Substitutions in a minibinder against a DUF2794 domain-containing protein

The target is a DUF2794 domain-containing protein from Alphaproteobacteria.

Target sequence: MNVVMLHQRQDARLERFELQTLLGIYGQMVARGVWKDYALNMTGQEARFAVFRKFGEAPQFSIVKNPKLAKRQGAWALLNQEGLVLKRAHDFHIIAKHLRQQGERLEKRRRA

Starting binder sequence: DYVTVSLKFADGGGHRLIITFDIEVPKGLSEKEKEKVILKELEKNADIILLAYENFIKAVKKAKQ

Structure prediction before any mutation:
Amino acid sequence: MNVVMLHQRQDARLERFELQTLLGIYGQMVARGVWKDYALNMTGQEARFAVFRKFGEAPQFSIVKNPKLAKRQGAWALLNQEGLVLKRAHDFHIIAKHLRQQGERLEKRRRA
Amino acid sequence: DYVTVSLKFADGGGHRLIITFDIEVPKGLSEKEKEKVILKELEKNADIILLAYENFIKAVKKAKQ
């Protein structure tokens, strides 16, 4: 248990530029009517950015930053509404690109 | 022990922002001591909170134009 306390004190937070990039994507999709809400979660072990069609439903996508995974599969993951990992990456910009692509796919599906 | 703190914002037009922190609080603290730990953690994150709120408002304003 004492070792567990040390593991729980990871400083997993989004950096300013990471948050600004994600919020830029969010803003584009809000303007197009794809997403309404978003949530930020800071747990010490991971930071999470989630976008919603609206609250009350599961988030359509989530981006998770987990620094403990940086040296393995990559610190970044993109999850779908079911919580399945769609993409994992070391580079934040790869994850941001995939989120933008998913939002655009949703927009096209709604218009079709 | 963990305490979950949620900050909730709404624009009045159906858009919502929730910012949630899971804050570790040592066992055995008084209520006042717990409050100080929570407030200190929130102050540490004030820049991120402000950034999230400002960009939320900006995005919502764009959506209404």

All structures and effects described here are computed predictions, and none has been confirmed by experiment.

1. The starting binder is the first reference. Substituting H15->N and L51->E is expected to reduce affinity sharply. In the reference, binder loop residue H15 rests against target K36, and L51 on the binder helix against target R16, L19 and Q20. The variant cannot be placed reliably on the target. A charge beside the nonpolar target L19 is a plausible cause, although either substitution could be responsible.

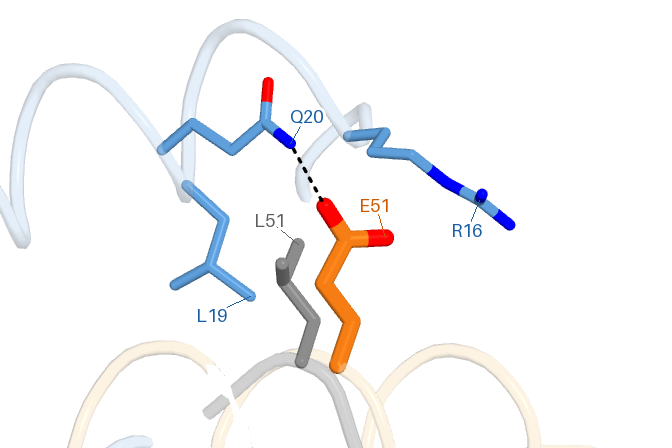
Binder L51->E, with the old side chain in gray, the new one in orange and target R16, L19 and Q20 in blue. Only one of the repeated predictions is pictured each time, with dashes for its possible hydrogen bonds; only those that persist from model to model count as bonds in the text.

2. The variant R16->L, L17->I, I18->L, A63->K comes out far behind in the prediction. Binder residues 16 to 18 belong to a strand that pairs with a target strand, and their side chains meet target D37, Y38 and F55. On the binder helix, A63 touches target V30. No dependable complex emerges to show which loss matters.

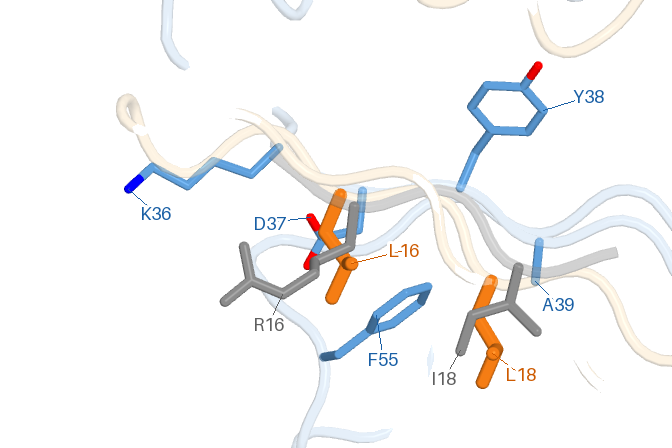
Binder R16->L and I18->L, laid onto the reference pose, with target K36, D37, Y38, A39 and F55.

3. Combining Y2->D, R16->H, T20->V and A63->K is expected to reduce affinity greatly. Binder Y2 has no steady target contact, whereas binder R16 meets target D37 and F55, and binder T20 meets target N41. The variant's placement is uncertain. It shares A63->K with variant 2, suggesting, without proving, that lysine is poorly suited to the nonpolar target V30.

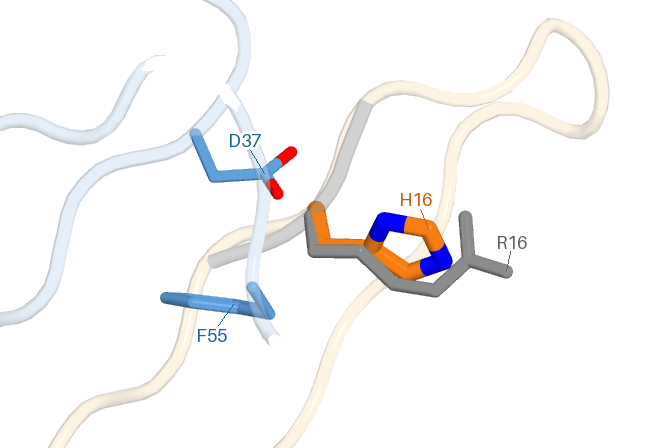
Binder R16->H beside target D37 and F55.

4. With R16->K and A52->L, predicted affinity is essentially unchanged, and the reference stays. Lysine, long and positive like arginine, keeps the contacts with target D37, Y38 and F55. Binder L52 adds packing against target L23, Y38 and L40, but binder I19 loses target L40, so gain and loss may cancel.

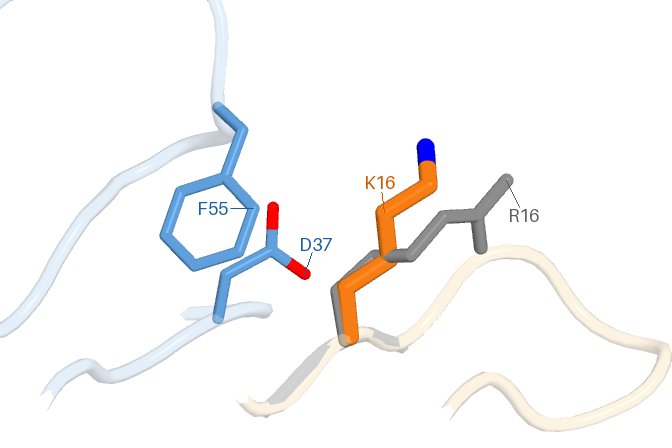
Binder R16->K beside target D37 and F55.

5. Together, K8->Y, G13->P, H15->N and L51->E come out far behind in the prediction. Binder K8 and G13 have no steady target contacts in the reference. The other two substitutions repeat variant 1, and again no reliable pose forms, so that pair is probably enough to explain the result.

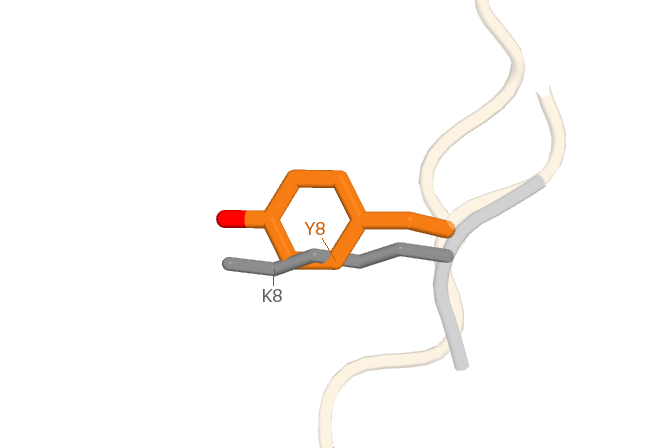
Binder K8->Y, laid onto the reference pose, with no target residue near enough to draw.

6. The variant L17->E, I18->F, N45->F, D47->K is expected to reduce affinity severely. In the reference, binder L17 and I18 lie against the rings of target Y38 and F55, while binder N45 and D47 only graze target R13 and R16. Glutamate may suit the aromatic surface poorly, and lysine may repel target R16, but there is no trustworthy pose to test either idea.

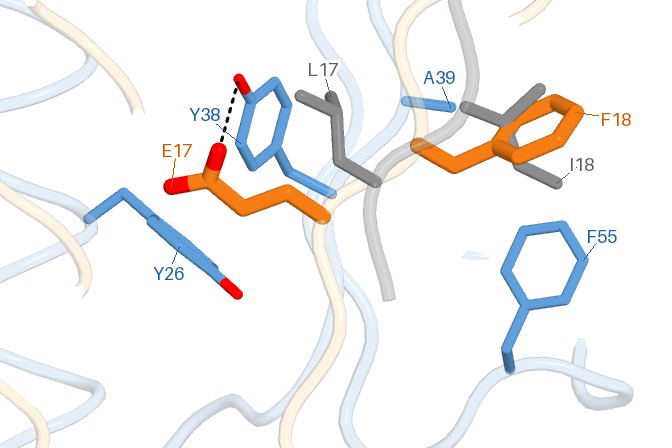
Binder I18->F and L17->E with target Y26, Y38, A39 and F55.

7. Pairing I19->V with A63->I puts the variant behind in the prediction. Binder position 19 still touches target L40, and position 63 still touches target V30, so the contacts do not explain the decline. Valine, one carbon smaller than isoleucine, may fill its space less well.

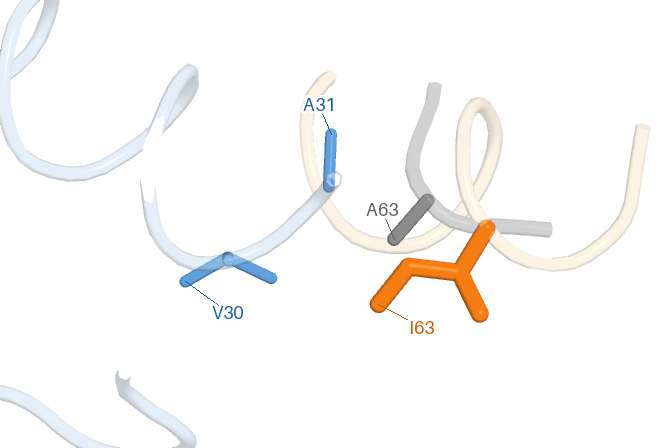
Binder A63->I beside target V30 and A31.

8. The substitutions F21->I, D22->H, E24->P and A63->Y come out about level in the prediction and are not kept. Binder I21 retains target M42, binder H22 adds a hydrogen bond to target N41, and binder Y63 reaches target A31 as well as V30. These gains may be offset by the lost salt bridge between binder E24 and target R9.

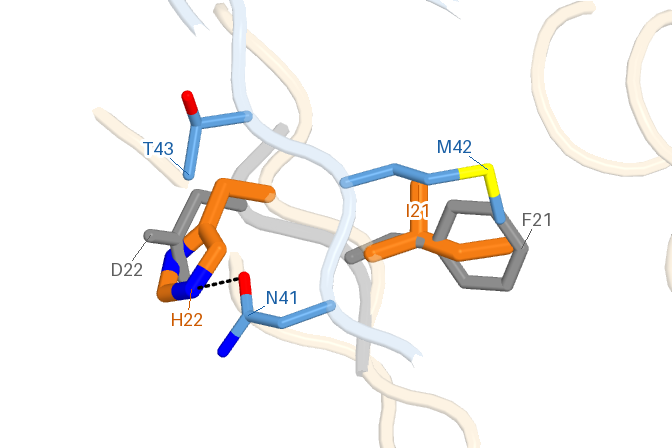
Binder D22->H and F21->I with target N41, M42 and T43.

9. Introducing L17->I and I57->A is expected to enhance affinity, and this variant becomes the reference. Binder I17 touches target Y38 as leucine did, position 57 has no steady target contact before or after, and binder F56 loses target Y38. The contacts offer no clear reason for the gain. The result does suggest that L17->I alone did not cause the decline of variant 2.

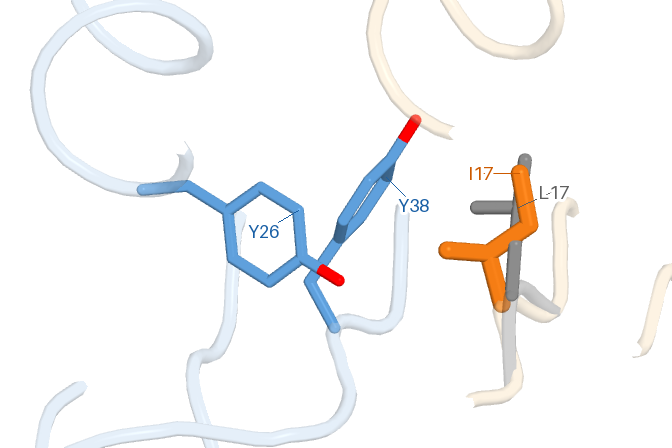
Binder L17->I beside target Y26 and Y38.

10. On its own, D47->V is expected to reduce affinity, so it is dropped. Both side chains only brush target R16 from the binder helix. Aspartate may attract that arginine at a distance, which valine cannot do. Binder E41 also ceases to lie near the like-charged target D11, but this evidently does not compensate.

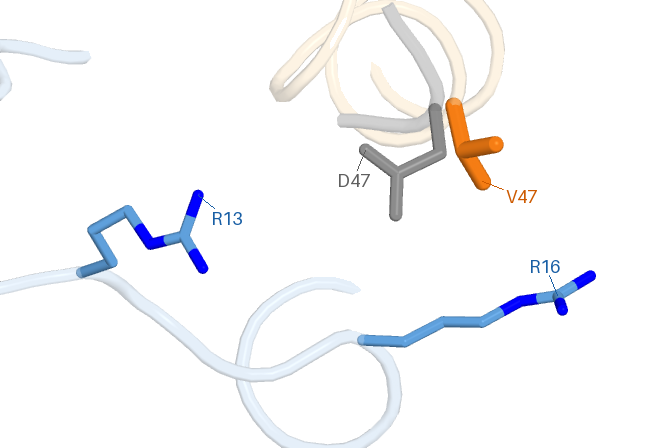
Binder D47->V near target R13 and R16.

11. The single substitution I17->A comes out ahead in the prediction and is carried forward. Alanine still touches target Y38, but the binder shifts: its F56 regains target Y38, its A59 reaches target V30, and its D22 hydrogen bonds to the backbone of target G44. Binder E41 also moves away from target D11. A smaller side chain here may let both strand and helix settle more snugly.

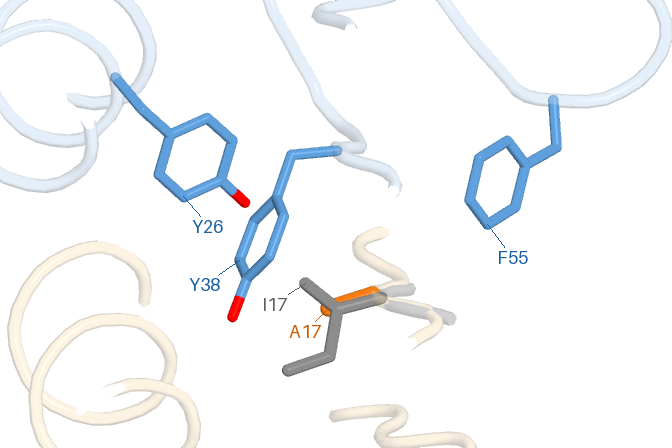
Binder I17->A with target Y26, Y38 and F55.

12. Tested alone, R16->K leaves predicted affinity about the same, and arginine is retained. The hydrogen bonds to target D37 and Y38 come from the binder backbone and survive the exchange, while either long side chain can lie against target F55.

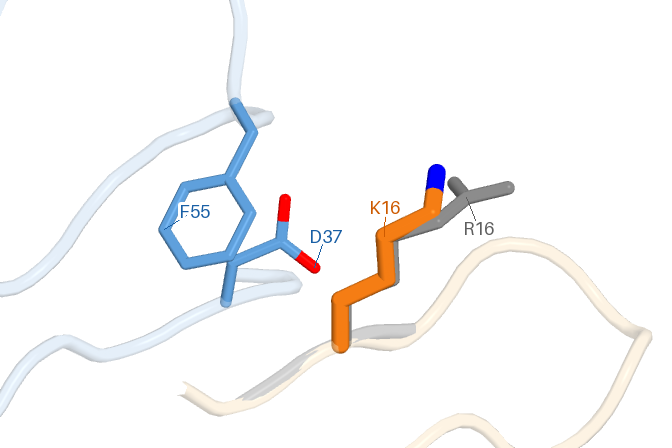
Binder R16->K with target D37 and F55.

13. The variant I19->V, A59->L comes out behind in the prediction. Binder V19 keeps target L40 but loses Y38. Binder A59 fits against target Y26, G27 and V30, whereas leucine only skims Y26 and V30. The pose shifts, removing the hydrogen bonds from binder D22 to target G44 and from binder A52 to target Y38, along with binder A63's contact with target V30. Leucine may wedge the helices apart, although I19->V, shared with variant 7, is also suspect.

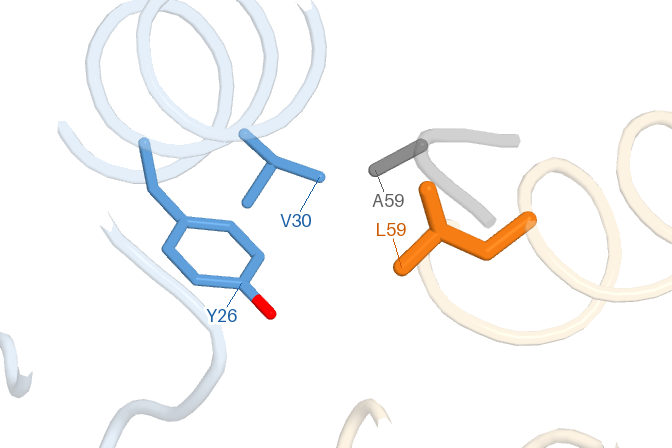
Binder A59->L with target Y26 and V30, the old binder laid onto the new pose.

14. Substituting H15->E and I48->E is expected to reduce affinity sharply. In the reference, binder H15 touches target K36 and binder I48 touches target L19; the variant finds no reliable placement. Glutamate could in principle pair with lysine, so the charge against target L19 seems the likelier cause, though it is not isolated.

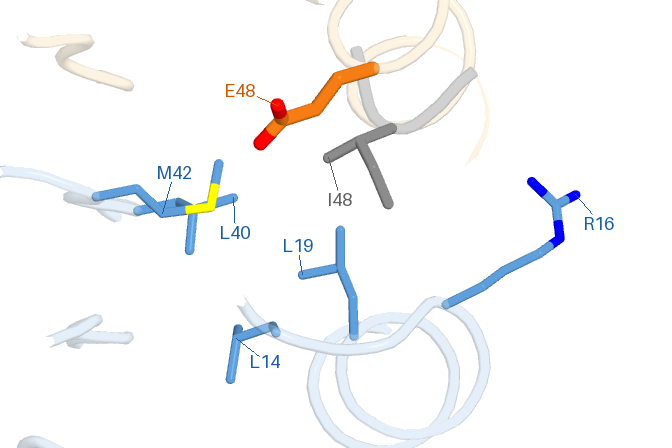
Binder I48->E, laid onto the reference pose, with target L14, R16, L19, L40 and M42.

15. With D22->V and N55->M, the variant comes out ahead in the prediction and becomes the reference. Binder V22 gives up the hydrogen bond to target G44 but keeps the backbone pairing with target M42 and the contact with T43. Binder M55 touches target Q20 in addition to L23, while binder A59 loses target V30. Valine's preference for strands and methionine's flexible, nonpolar side chain may both help.

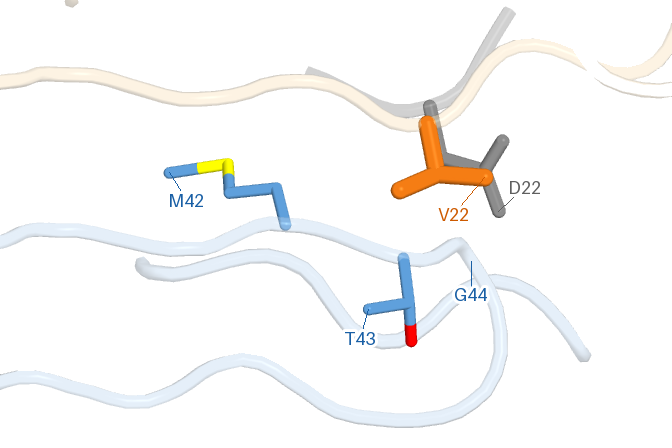
Binder D22->V beside target M42, T43 and G44.

16. The combination I18->V, F21->L, A52->G, K58->E is expected to enhance affinity and is carried forward. Binder V18 keeps its backbone pairing and target F55, and adds target A39. Binder L21 still touches target M42, G52 retains the backbone hydrogen bond to target Y38, and position 58 remains without a steady contact. Binder K44 gains a salt bridge to target D11, though it also lies against the like-charged target R13. Binder I19 and I48 lose target Y38 and R16, respectively. Smaller side chains may ease the fit, but no single substitution can be credited.

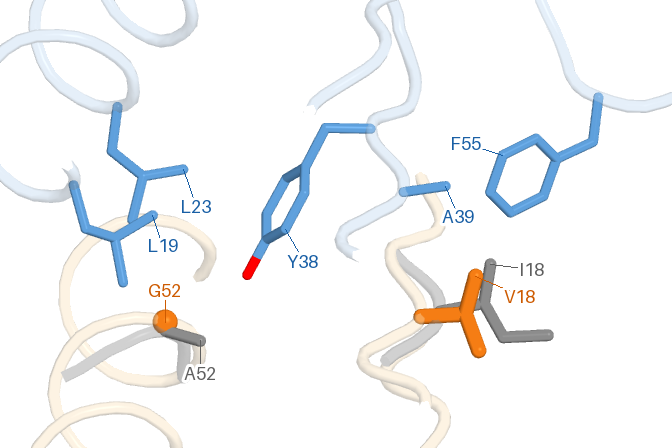
Binder I18->V and A52->G with target L19, L23, Y38, A39 and F55.

17. Adding G12->P and R16->K makes no appreciable difference to predicted affinity, and neither is kept. Binder loop position 12 has no steady target contact in either form, and lysine again reproduces arginine's contacts with target D37, Y38 and F55.

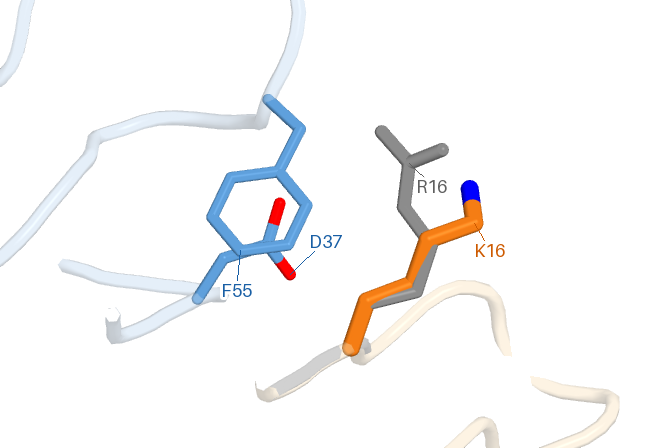
Binder R16->K next to target D37 and F55.

The best design is variant 16, which comes out far ahead of the starting binder and has a confidently predicted interface. It carries L17->A, I18->V, F21->L, D22->V, A52->G, N55->M, I57->A and K58->E.

Final binder sequence: DYVTVSLKFADGGGHRAVITLVIEVPKGLSEKEKEKVILKELEKNADIILLGYEMFAEAVKKAKQ

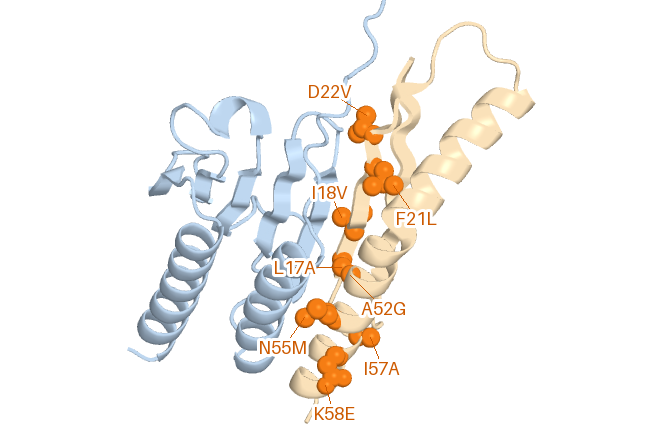
The final complex, with the target in pale blue, the binder in pale orange and side chains that differ from the start as orange spheres.

The predictions favor a binder that meets this target with a strand and a helix. Binder positions 16, 18, 20 and 22 pair through their backbones with target Y38, L40 and M42. Position 16 accepts arginine or lysine, and a small side chain suits 17, where alanine gives the only gain traced to one substitution. The best design has aliphatic residues at 18, 19, 21 and 22, with isoleucine apparently safer than valine at 19.

On the binder helix, the predictions favor nonpolar side chains at 48, 51 and 55 against target L19 and L23, with binder F56 against target Y26 and Y38. Positions 52, 59 and 63 stay small in the best design, although larger residues at 52 and 63 occur in variants that come out level. Binder K44 and D47 offer opposite charges to target D11 and R16.

Valine in place of binder D47 is predicted to weaken binding. Glutamate at binder 17, 48 or 51, lysine at 63 and added bulk at 59 also appear best avoided, although each is tested only alongside other substitutions.